# Side-chain replacements in a nanobody modelled against a DUF2190 family protein

The nanobody covered a patch of strands and adjoining loops on its target, a bacterial DUF2190 family protein. This surface was made mostly of small or nonpolar residues and carried little charge.

Target sequence: MANNFIQPGQVLTLTAPAGGVVSGGGYLVGDLFAVALHKAEAGDAFEGQLTGVWSLPKTSAQAWTEGAKIYWDGSKATTVSTDNTLIGHAAAAAVNPSGTGLVRLSA

Starting binder sequence: QVQLQESGGGLVQAGGSLRLSCTTSGRTSGILDDSWFRQAPGEEREFVGAILVNSGITYYADSVKGRFTISRDNAKNTFYLQMNSLKTEDTAVYYCAAQVLLDLRSLKRKVYWGQGTQVTVSS

Co-folded model of the target and the binder:
């Protein structure tokens, strides 16, 4: 075991972006994607979960296959990679249309 | 089984308001989100908005953002679509839907649909 371990890293204290964060919402801090574990105002610290399976808003007119790469477009999970940030993989299939999808976040 | 019933549709003048209700009955445990969709004649069903049941987070299609609001009354197993500043383009059959997590281990889900309610916005 290396001596440079600091912390597990599945939860980080992050700075809430413009508009603040609400509990259960997905947010990008730089290229890190986190689900906020509590409410925080813009510029305040919040605890962000970087791992696990979460129900997130998705592009409605889009089917997902189990295991598909999932990206974040700033507000929704999508299979479209162009100009979007990879956040994980579909933990289950999702029908077209549907409002949310289950995403296993990449740790 | 989950059953959904919309109510509150009708005819309204442009610029007016209308509130739709969707009552959920049967098995209500495991609901991930409650949502509204709409379908105009000759068009595909389009997403209007949703509320994530556990977090209360709402989100909306761009075409309705700022005009429509979704809310949920957990005690009544009912969720609502408040439609303000209605436009003739909002004319459609509105459907409510619930996505239910049937099995936590397999993550099997099913979407249940209401039968739809007509909203007509006249000029």
């Amino acid at each position: 075991m290396a001596n440079n371990f600091i912390q597990p890293g599945q939860v980080l204290t992050l700075t809430a972006p413009a508009g603040g964060v609400v509990s259960g919402g997905g947010y990008l801090v730089g290229d890190l994607f986190a689900v906020a574990l509590h409410k925080a105002e813009a510029g305040d610290a919040f605890e962000g979960q970087l791992t696990g399976v979460w129900s997130l808003p998705k592009t409605s007119a889009q089917a997902w296959t189990e295991g598909a790469k999932i990206y974040w477009d700033g507000s929704k999970a999508t299979t479209v990679s162009t100009d979007n940030t990879l956040i994980g993989h579909a933990a289950a299939a999702a029908v077209n249309p549907s409002g949310t999808g289950l995403v296993r976040l990449s740790a | 089984q989950v059953q959904l019933q919309e109510s509150g549709g009708g005819l309204v003048q442009a610029g007016g308001s209308l509130r739709l209700s969707c009552t959920t009955s049967g098995r209500t445990s495991g609901i991930l989100d409650d949502s509204w969709f709409r379908q105009a004649p000759g068009e595909e069903r389009e997403f209007v908005g949703a509320i994530l049941v556990n977090s209360g987070i709402t989100y909306y299609a761009d075409s309705v953002k700022g005009r429509f609001t979704i809310s949920r009354d957990n005690a009544k197993n009912t969720f609502y679509l408040q439609m303000n500043s209605l436009k003739t383009e909002d004319t459609a059959v509105y459907y409510c839907a619930a996505q239910v997590l049937l099995d936590l281990r397999s993550l099997k889900r099913k979407v249940y649909w209401g039968q739809g309610t007509q909203v007509t916005v006249s000029s």

Nothing was measured in a laboratory: the structures and the effects assigned to replacements were all computational predictions. Numbering was sequential along each chain and followed no antibody scheme. Each round altered the binder that was then the running best and was judged against it.

## The CDR2 face and neighbouring loops

In round 1, Tyr59Phe/Leu107Ile had an essentially neutral predicted effect and was not kept. In CDR2, the phenylalanine still lay against target Pro57, Gly99 and Thr100, but lacked the hydroxyl with which tyrosine had hydrogen-bonded to the Gly99 backbone. In CDR3, residue 107 exchanged target Ala91 and Leu102 for Val53. The tyrosine's hydrogen bond thus appeared dispensable here, with the ring retained.

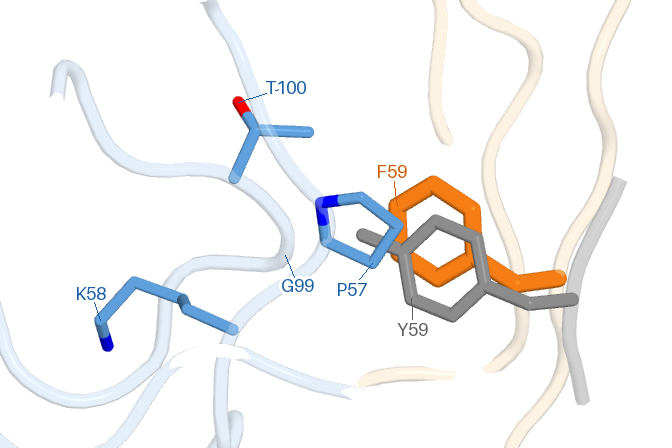
Tyr59Phe beside target Pro57, Lys58, Gly99 and Thr100, with the old side chain in gray, the new one in orange and target residues in blue. Each close-up shows one of several predicted models, with close polar atoms joined by dashes; a bond that most other predictions lack is treated as absent in the text.

Round 2 introduced Leu52Met/Lys110Glu, and the positive predicted effect made this the running best. In CDR2, leucine had touched target Thr100, whereas methionine also reached Leu56 and Pro57. Binder residue 110, in CDR3, made no lasting contact in either form. Elsewhere, binder Leu32, Ser55 and Tyr59 gained contacts with target Thr100, Gly24 and Lys76, respectively. The longer, flexible methionine may have fitted the nonpolar patch better, but neither replacement was tested alone.

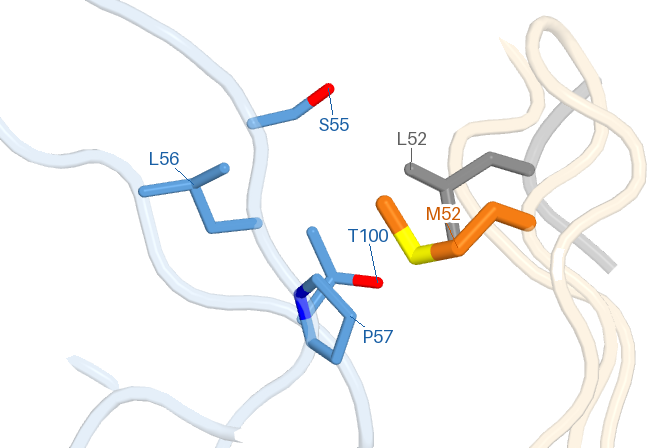
Leu52Met beside target Ser55, Leu56, Pro57 and Thr100.

The predicted effect of Leu32His in round 3 was negative. This CDR1 leucine had rested on target Thr100, and histidine found no stable partner. Binder Asp33 gained a hydrogen bond to target Ser55 but lost its contact with target Gly99 and its bond to the Thr100 backbone. A polar ring probably suited the threonine's methyl group less well than an aliphatic chain did.

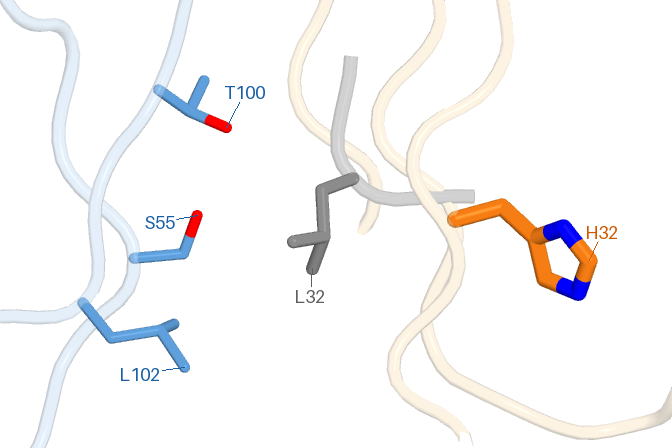
Leu32His with target Ser55, Thr100 and Leu102.

Ser55Lys, in round 4, had a strongly negative predicted effect. The small CDR2 serine had sat against target Gly24, a contact that lysine did not maintain. Binder Leu32 also left target Thr100, and binder Asp33 lost its bond to that residue's backbone. Close approach to a glycine may have left little room for a long, charged side chain.

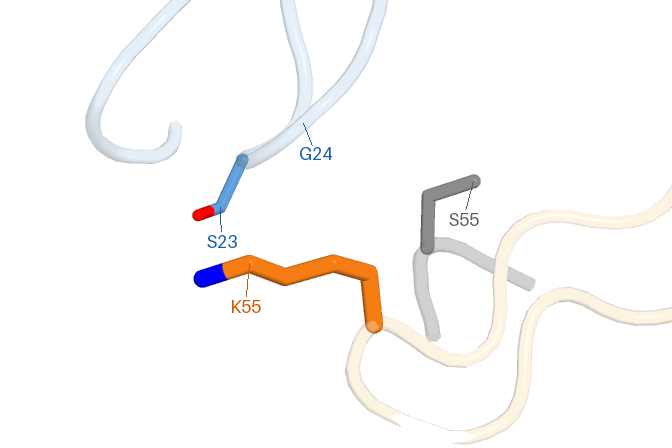
Binder Ser55Lys near target Ser23 and Gly24.

Round 5 combined Leu32His/Leu107Val, with a strongly negative predicted effect. Binder Leu32 had contacted target Thr100, and binder Leu107 had covered target Ala91, Ala92 and Leu102. The variant could not be placed reliably on the target, so its contacts were unknown. It fared worse than Leu32His alone, suggesting that the shorter valine added to the damage.

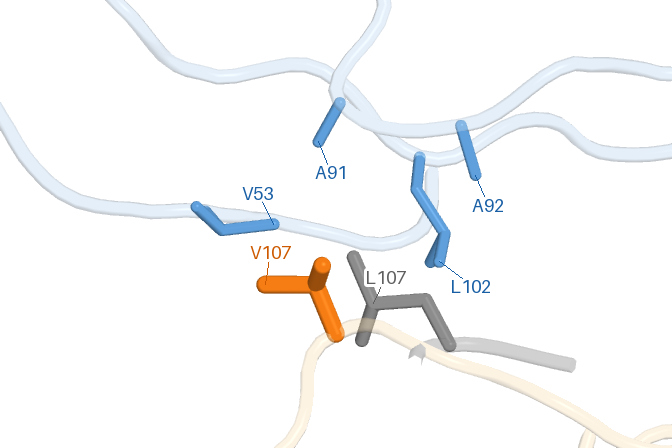
Leu107Val with target Val53, Ala91, Ala92 and Leu102.

## CDR3 and the surface around target Leu102

For Arg109Tyr in round 6, the predicted effect was neutral, and the running best stood. Arginine had hydrogen-bonded to the backbone of target Ala93 and Thr100 while lying against Ala94 and Leu102. Tyrosine preserved only the nonpolar contacts. Meanwhile, binder Gln99 gained a bond to the target Gly99 backbone and a contact with target Thr100, which may have offset the loss.

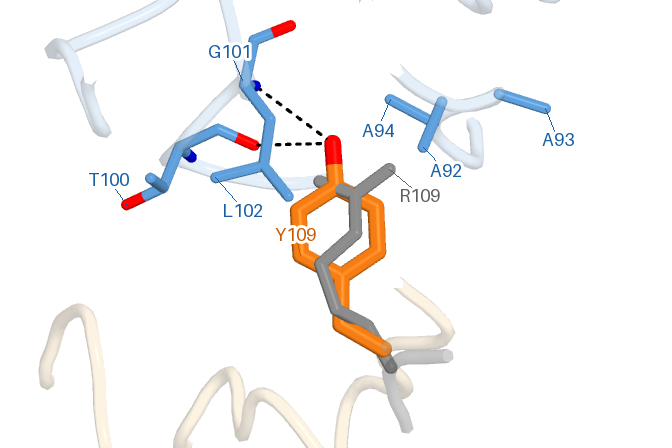
Arg109Tyr among target Ala92, Ala93, Ala94, Thr100, Gly101 and Leu102.

Round 7 tested Leu101Val, whose predicted effect was negative. Either side chain only grazed target Leu102, so direct contacts did not explain the result. Binder Leu32 and Leu107 lost touch with target Thr100 and Ala92, respectively, hinting that the leucine helped to position other binder residues.

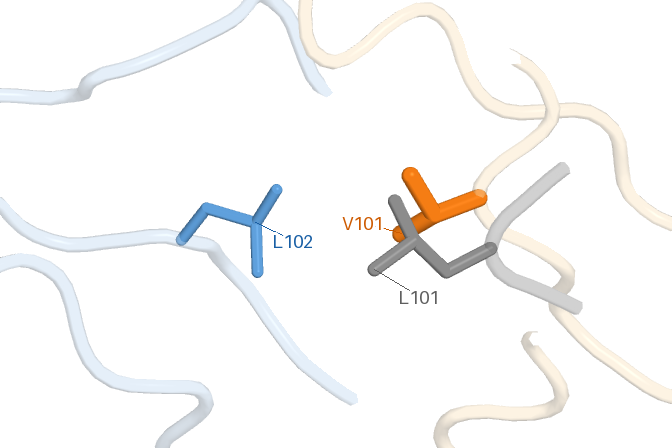
Leu101Val next to target Leu102.

Val111Met made little predicted difference in round 8 and was not carried forward. Valine had only brushed target Val95, while methionine settled against target Ser98. That added contact was apparently not enough to improve the design.

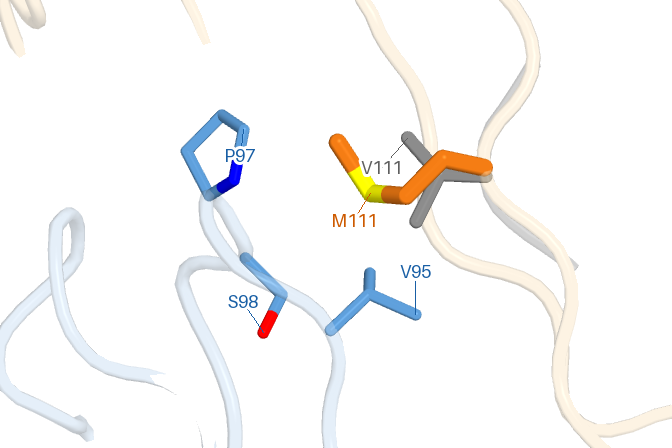
Val111Met near target Val95, Pro97 and Ser98.

## Around target residues 97 to 100

In round 9, Asp33Asn produced a strongly negative predicted effect. The CDR1 aspartate had touched target Gly99 and Thr100 and hydrogen-bonded to the threonine's backbone and side chain. No dependable model of the complex emerged with asparagine. Because these residues are nearly the same size, the result pointed to a need for the carboxylate, in which each oxygen can accept hydrogen bonds.

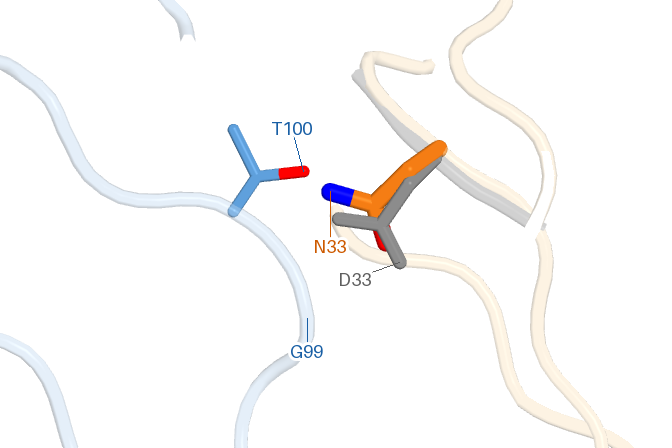
Asp33Asn, superimposed on the earlier design's pose, with target Gly99 and Thr100.

Asp33Gln followed in round 10, and its predicted effect was also strongly negative. The binder's position again became uncertain. Glutamine is both uncharged and longer than aspartate, and either difference could have disrupted the hydrogen bonding to target Thr100.

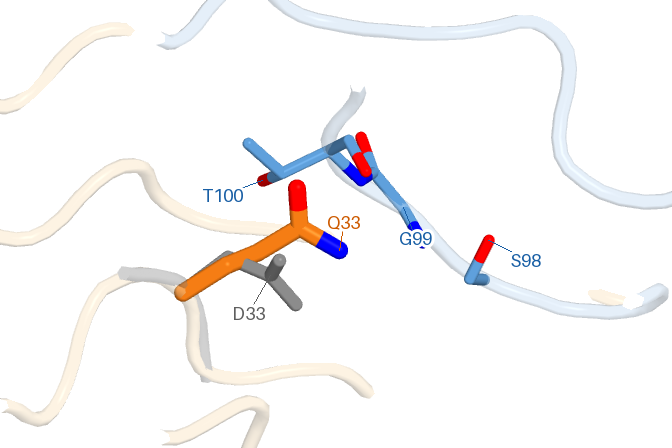
Asp33Gln, overlaid on the earlier design's pose, with target Ser98, Gly99 and Thr100.

With Met52Ser/Tyr59Met in round 11, the predicted effect was large and negative. Serine gave up the contacts that binder Met52 had made with target Leu56, Pro57 and Thr100. The new methionine at 59 kept target Pro57 and Gly99, traded Lys76 for Lys58 and lacked the backbone hydrogen bond. Binder Leu32 and Asp33 lost contacts as well. Reduced bulk across CDR2 was a plausible cause, although the replacements could not be separated.

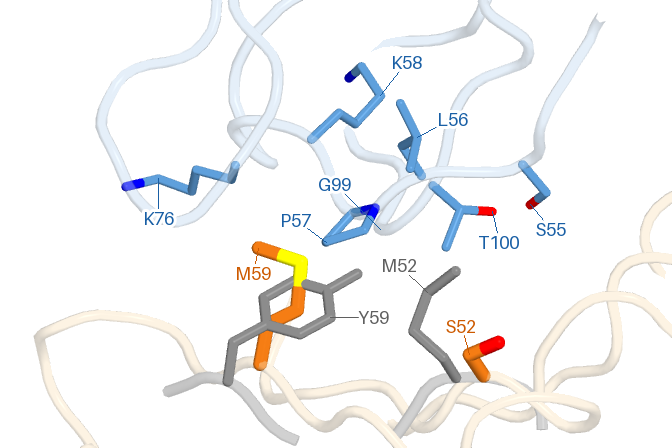
Met52Ser/Tyr59Met with target Ser55, Leu56, Pro57, Lys58, Lys76, Gly99 and Thr100.

Val111Ile, in round 12, had a positive predicted effect and entered the running best. Where valine had scarcely reached target Val95, the CDR3 isoleucine lay against target Ser98. Binder Asp33 and Trp113 lost packing against target Thr100 and Pro97, respectively. Methionine had reached the same serine without benefit, so the gain may have come from adding length while keeping valine's stiff, beta-branched shape.

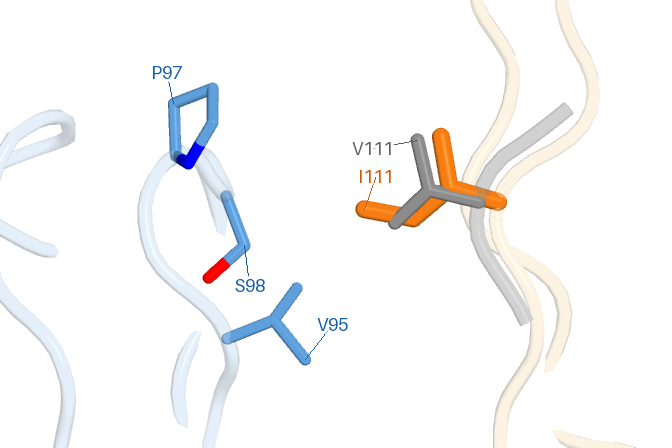
Val111Ile near target Val95, Pro97 and Ser98.

Round 13 tested Asp33Glu, and the predicted effect was strongly negative. Glutamate still hydrogen-bonded to target Thr100 and also pressed against it. However, binder Leu32 lost its contact with that threonine, binder Gln99 lost its bond to the threonine's backbone, and binder Tyr59 left target Lys76. Charge alone therefore seemed insufficient, with the extra methylene probably displacing neighbouring residues.

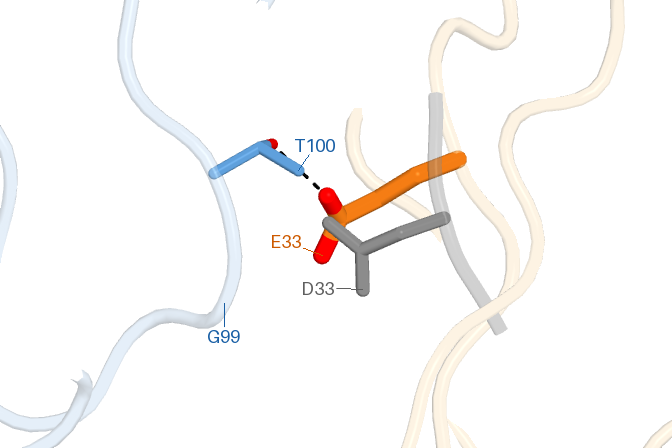
Asp33Glu beside target Gly99 and Thr100.

## The flanks and centre of the interface

In round 14, Ile57Ala gave a large negative predicted effect. The CDR2 isoleucine had leaned on target Val22, whereas alanine only skimmed target Ser23. Binder Met52 also parted from target Leu56 and Pro57, while the binder's framework residues Phe37 and Phe47 picked up target Ser98 and Gly99, respectively. Removing a hydrophobic support on this flank may have let the binder shift.

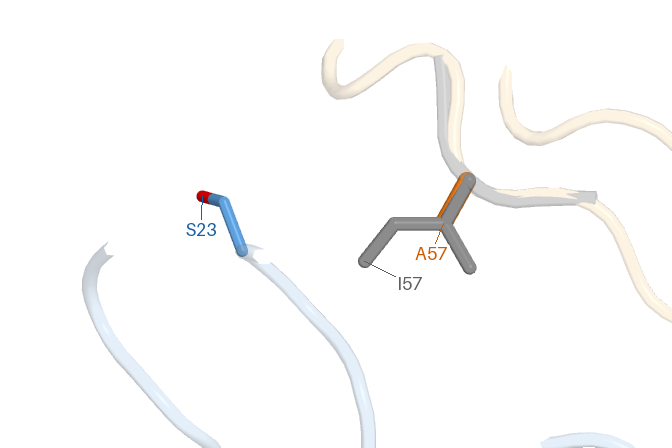
Ile57Ala near target Ser23, with the previous binder superimposed on the new pose.

The predicted effect of Asp33Leu in round 15 was strongly negative. The complex could no longer be modelled with confidence. Leucine resembles aspartate in outline, but its side chain cannot hydrogen-bond to target Thr100. Together with the earlier variants, this suggested that the position required both a carboxylate and a short reach.

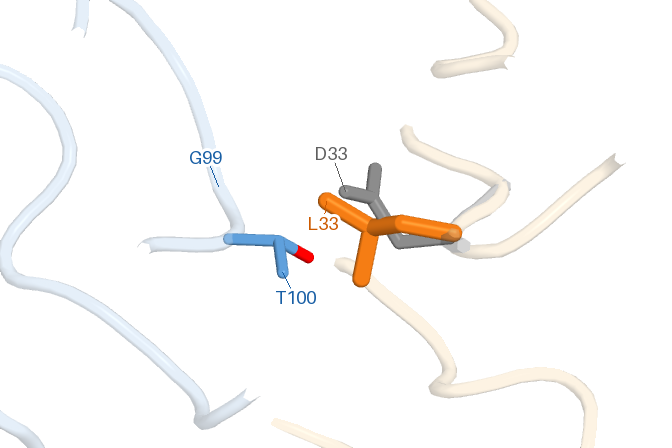
Asp33Leu, placed on the earlier design's pose, with target Gly99 and Thr100.

Round 16 introduced Arg109Gln, which had a positive predicted effect and was carried forward. The CDR3 glutamine stayed against target Leu102 but lacked arginine's bonds to the target Ala93 and Thr100 backbone. Binder Gln99 gained a bond to the target Gly99 backbone and a contact with target Thr100. Tyrosine had brought the same gains without benefit, so contacts did not fully explain the outcome. A smaller neutral residue may have fitted more easily, though the binder now also carried Ile111.

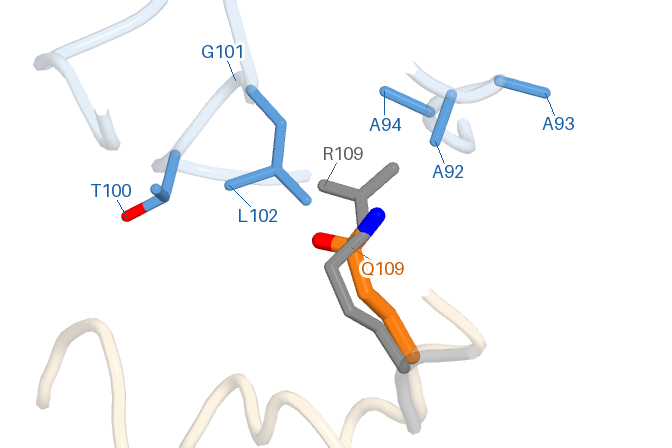
Arg109Gln among target Ala92, Ala93, Ala94, Thr100, Gly101 and Leu102.

Lys108Ser left the prediction about unchanged in round 17 and was not retained. Neither side chain engaged the target consistently, which probably explained why this CDR3 position tolerated a change in both size and charge.

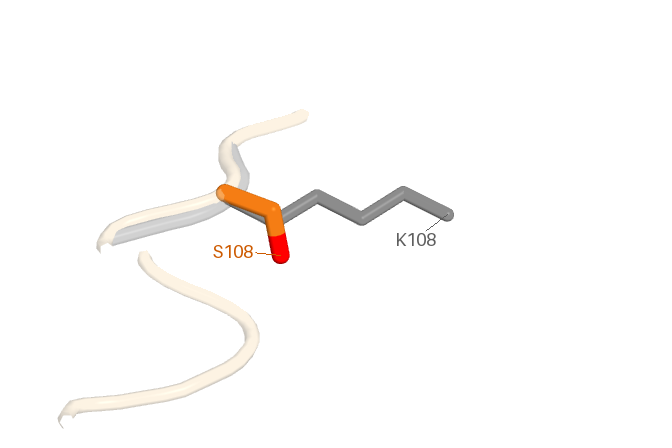
Lys108Ser, with no target residue near enough to be drawn.

In round 18, Leu32Ser/Tyr59Ser had a strongly negative predicted effect. Binder residue 32 went from resting on target Thr100 to grazing it and target Ser55. Binder residue 59 lost target Pro57 and Gly99 and kept only a marginal contact with Lys76. Binder Asp33 and Gln99 also lost hydrogen bonds to the target backbone. The serines were probably too small to preserve the packing around those bonds, although their separate contributions were unknown.

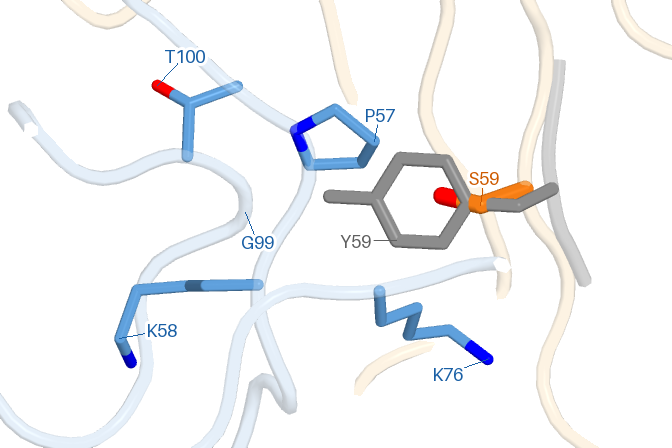
Tyr59Ser with target Pro57, Lys58, Lys76, Gly99 and Thr100.

## The interface as a whole

The best design overall came from round 16 and carried Leu52Met/Arg109Gln/Lys110Glu/Val111Ile. Relative to the start, the combined predicted effect was strongly positive, and the interface was modelled with confidence.

Final binder sequence: QVQLQESGGGLVQAGGSLRLSCTTSGRTSGILDDSWFRQAPGEEREFVGAIMVNSGITYYADSVKGRFTISRDNAKNTFYLQMNSLKTEDTAVYYCAAQVLLDLRSLKQEIYWGQGTQVTVSS

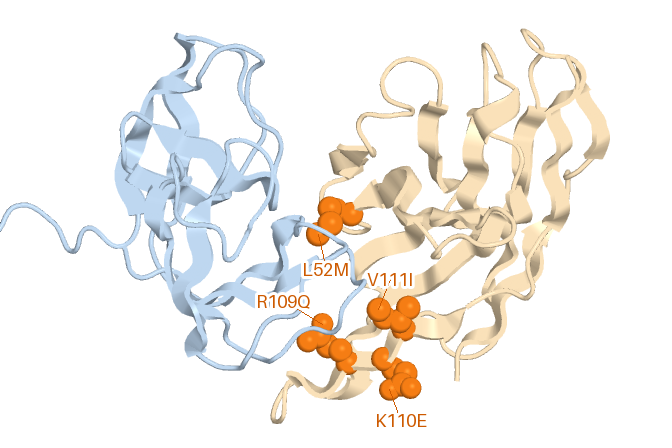
The final complex, with the target in pale blue, the binder in pale orange and side chains that differ from the start as orange spheres.

The predictions favored a binder that hydrogen-bonded to target Gly99 and Thr100 through its own Asp33 and Gln99, and surrounded those bonds with nonpolar packing. On the CDR1 and CDR2 side, this meant an aliphatic Leu32 on target Thr100, a small Ser55 against target Gly24, a hydrophobic Ile57 on target Val22 and an aromatic ring at 59 over target Pro57. Binder Met52, favored together with Glu110, spanned target Leu56, Pro57 and Thr100. In CDR3, the predictions favored leucine at 101, leucine or isoleucine at 107, a neutral glutamine at 109 beside target Leu102 and a branched isoleucine at 111 against target Ser98. The binder's framework aromatics Phe37, Phe47 and Trp113 completed the interface but were never varied.

The predictions disfavored every replacement tried for binder Asp33, however conservative. They also argued against histidine at binder position 32, lysine at 55, shorter side chains at 57 or 101, and paired replacements that removed the ring at 59 while shrinking residue 32 or 52.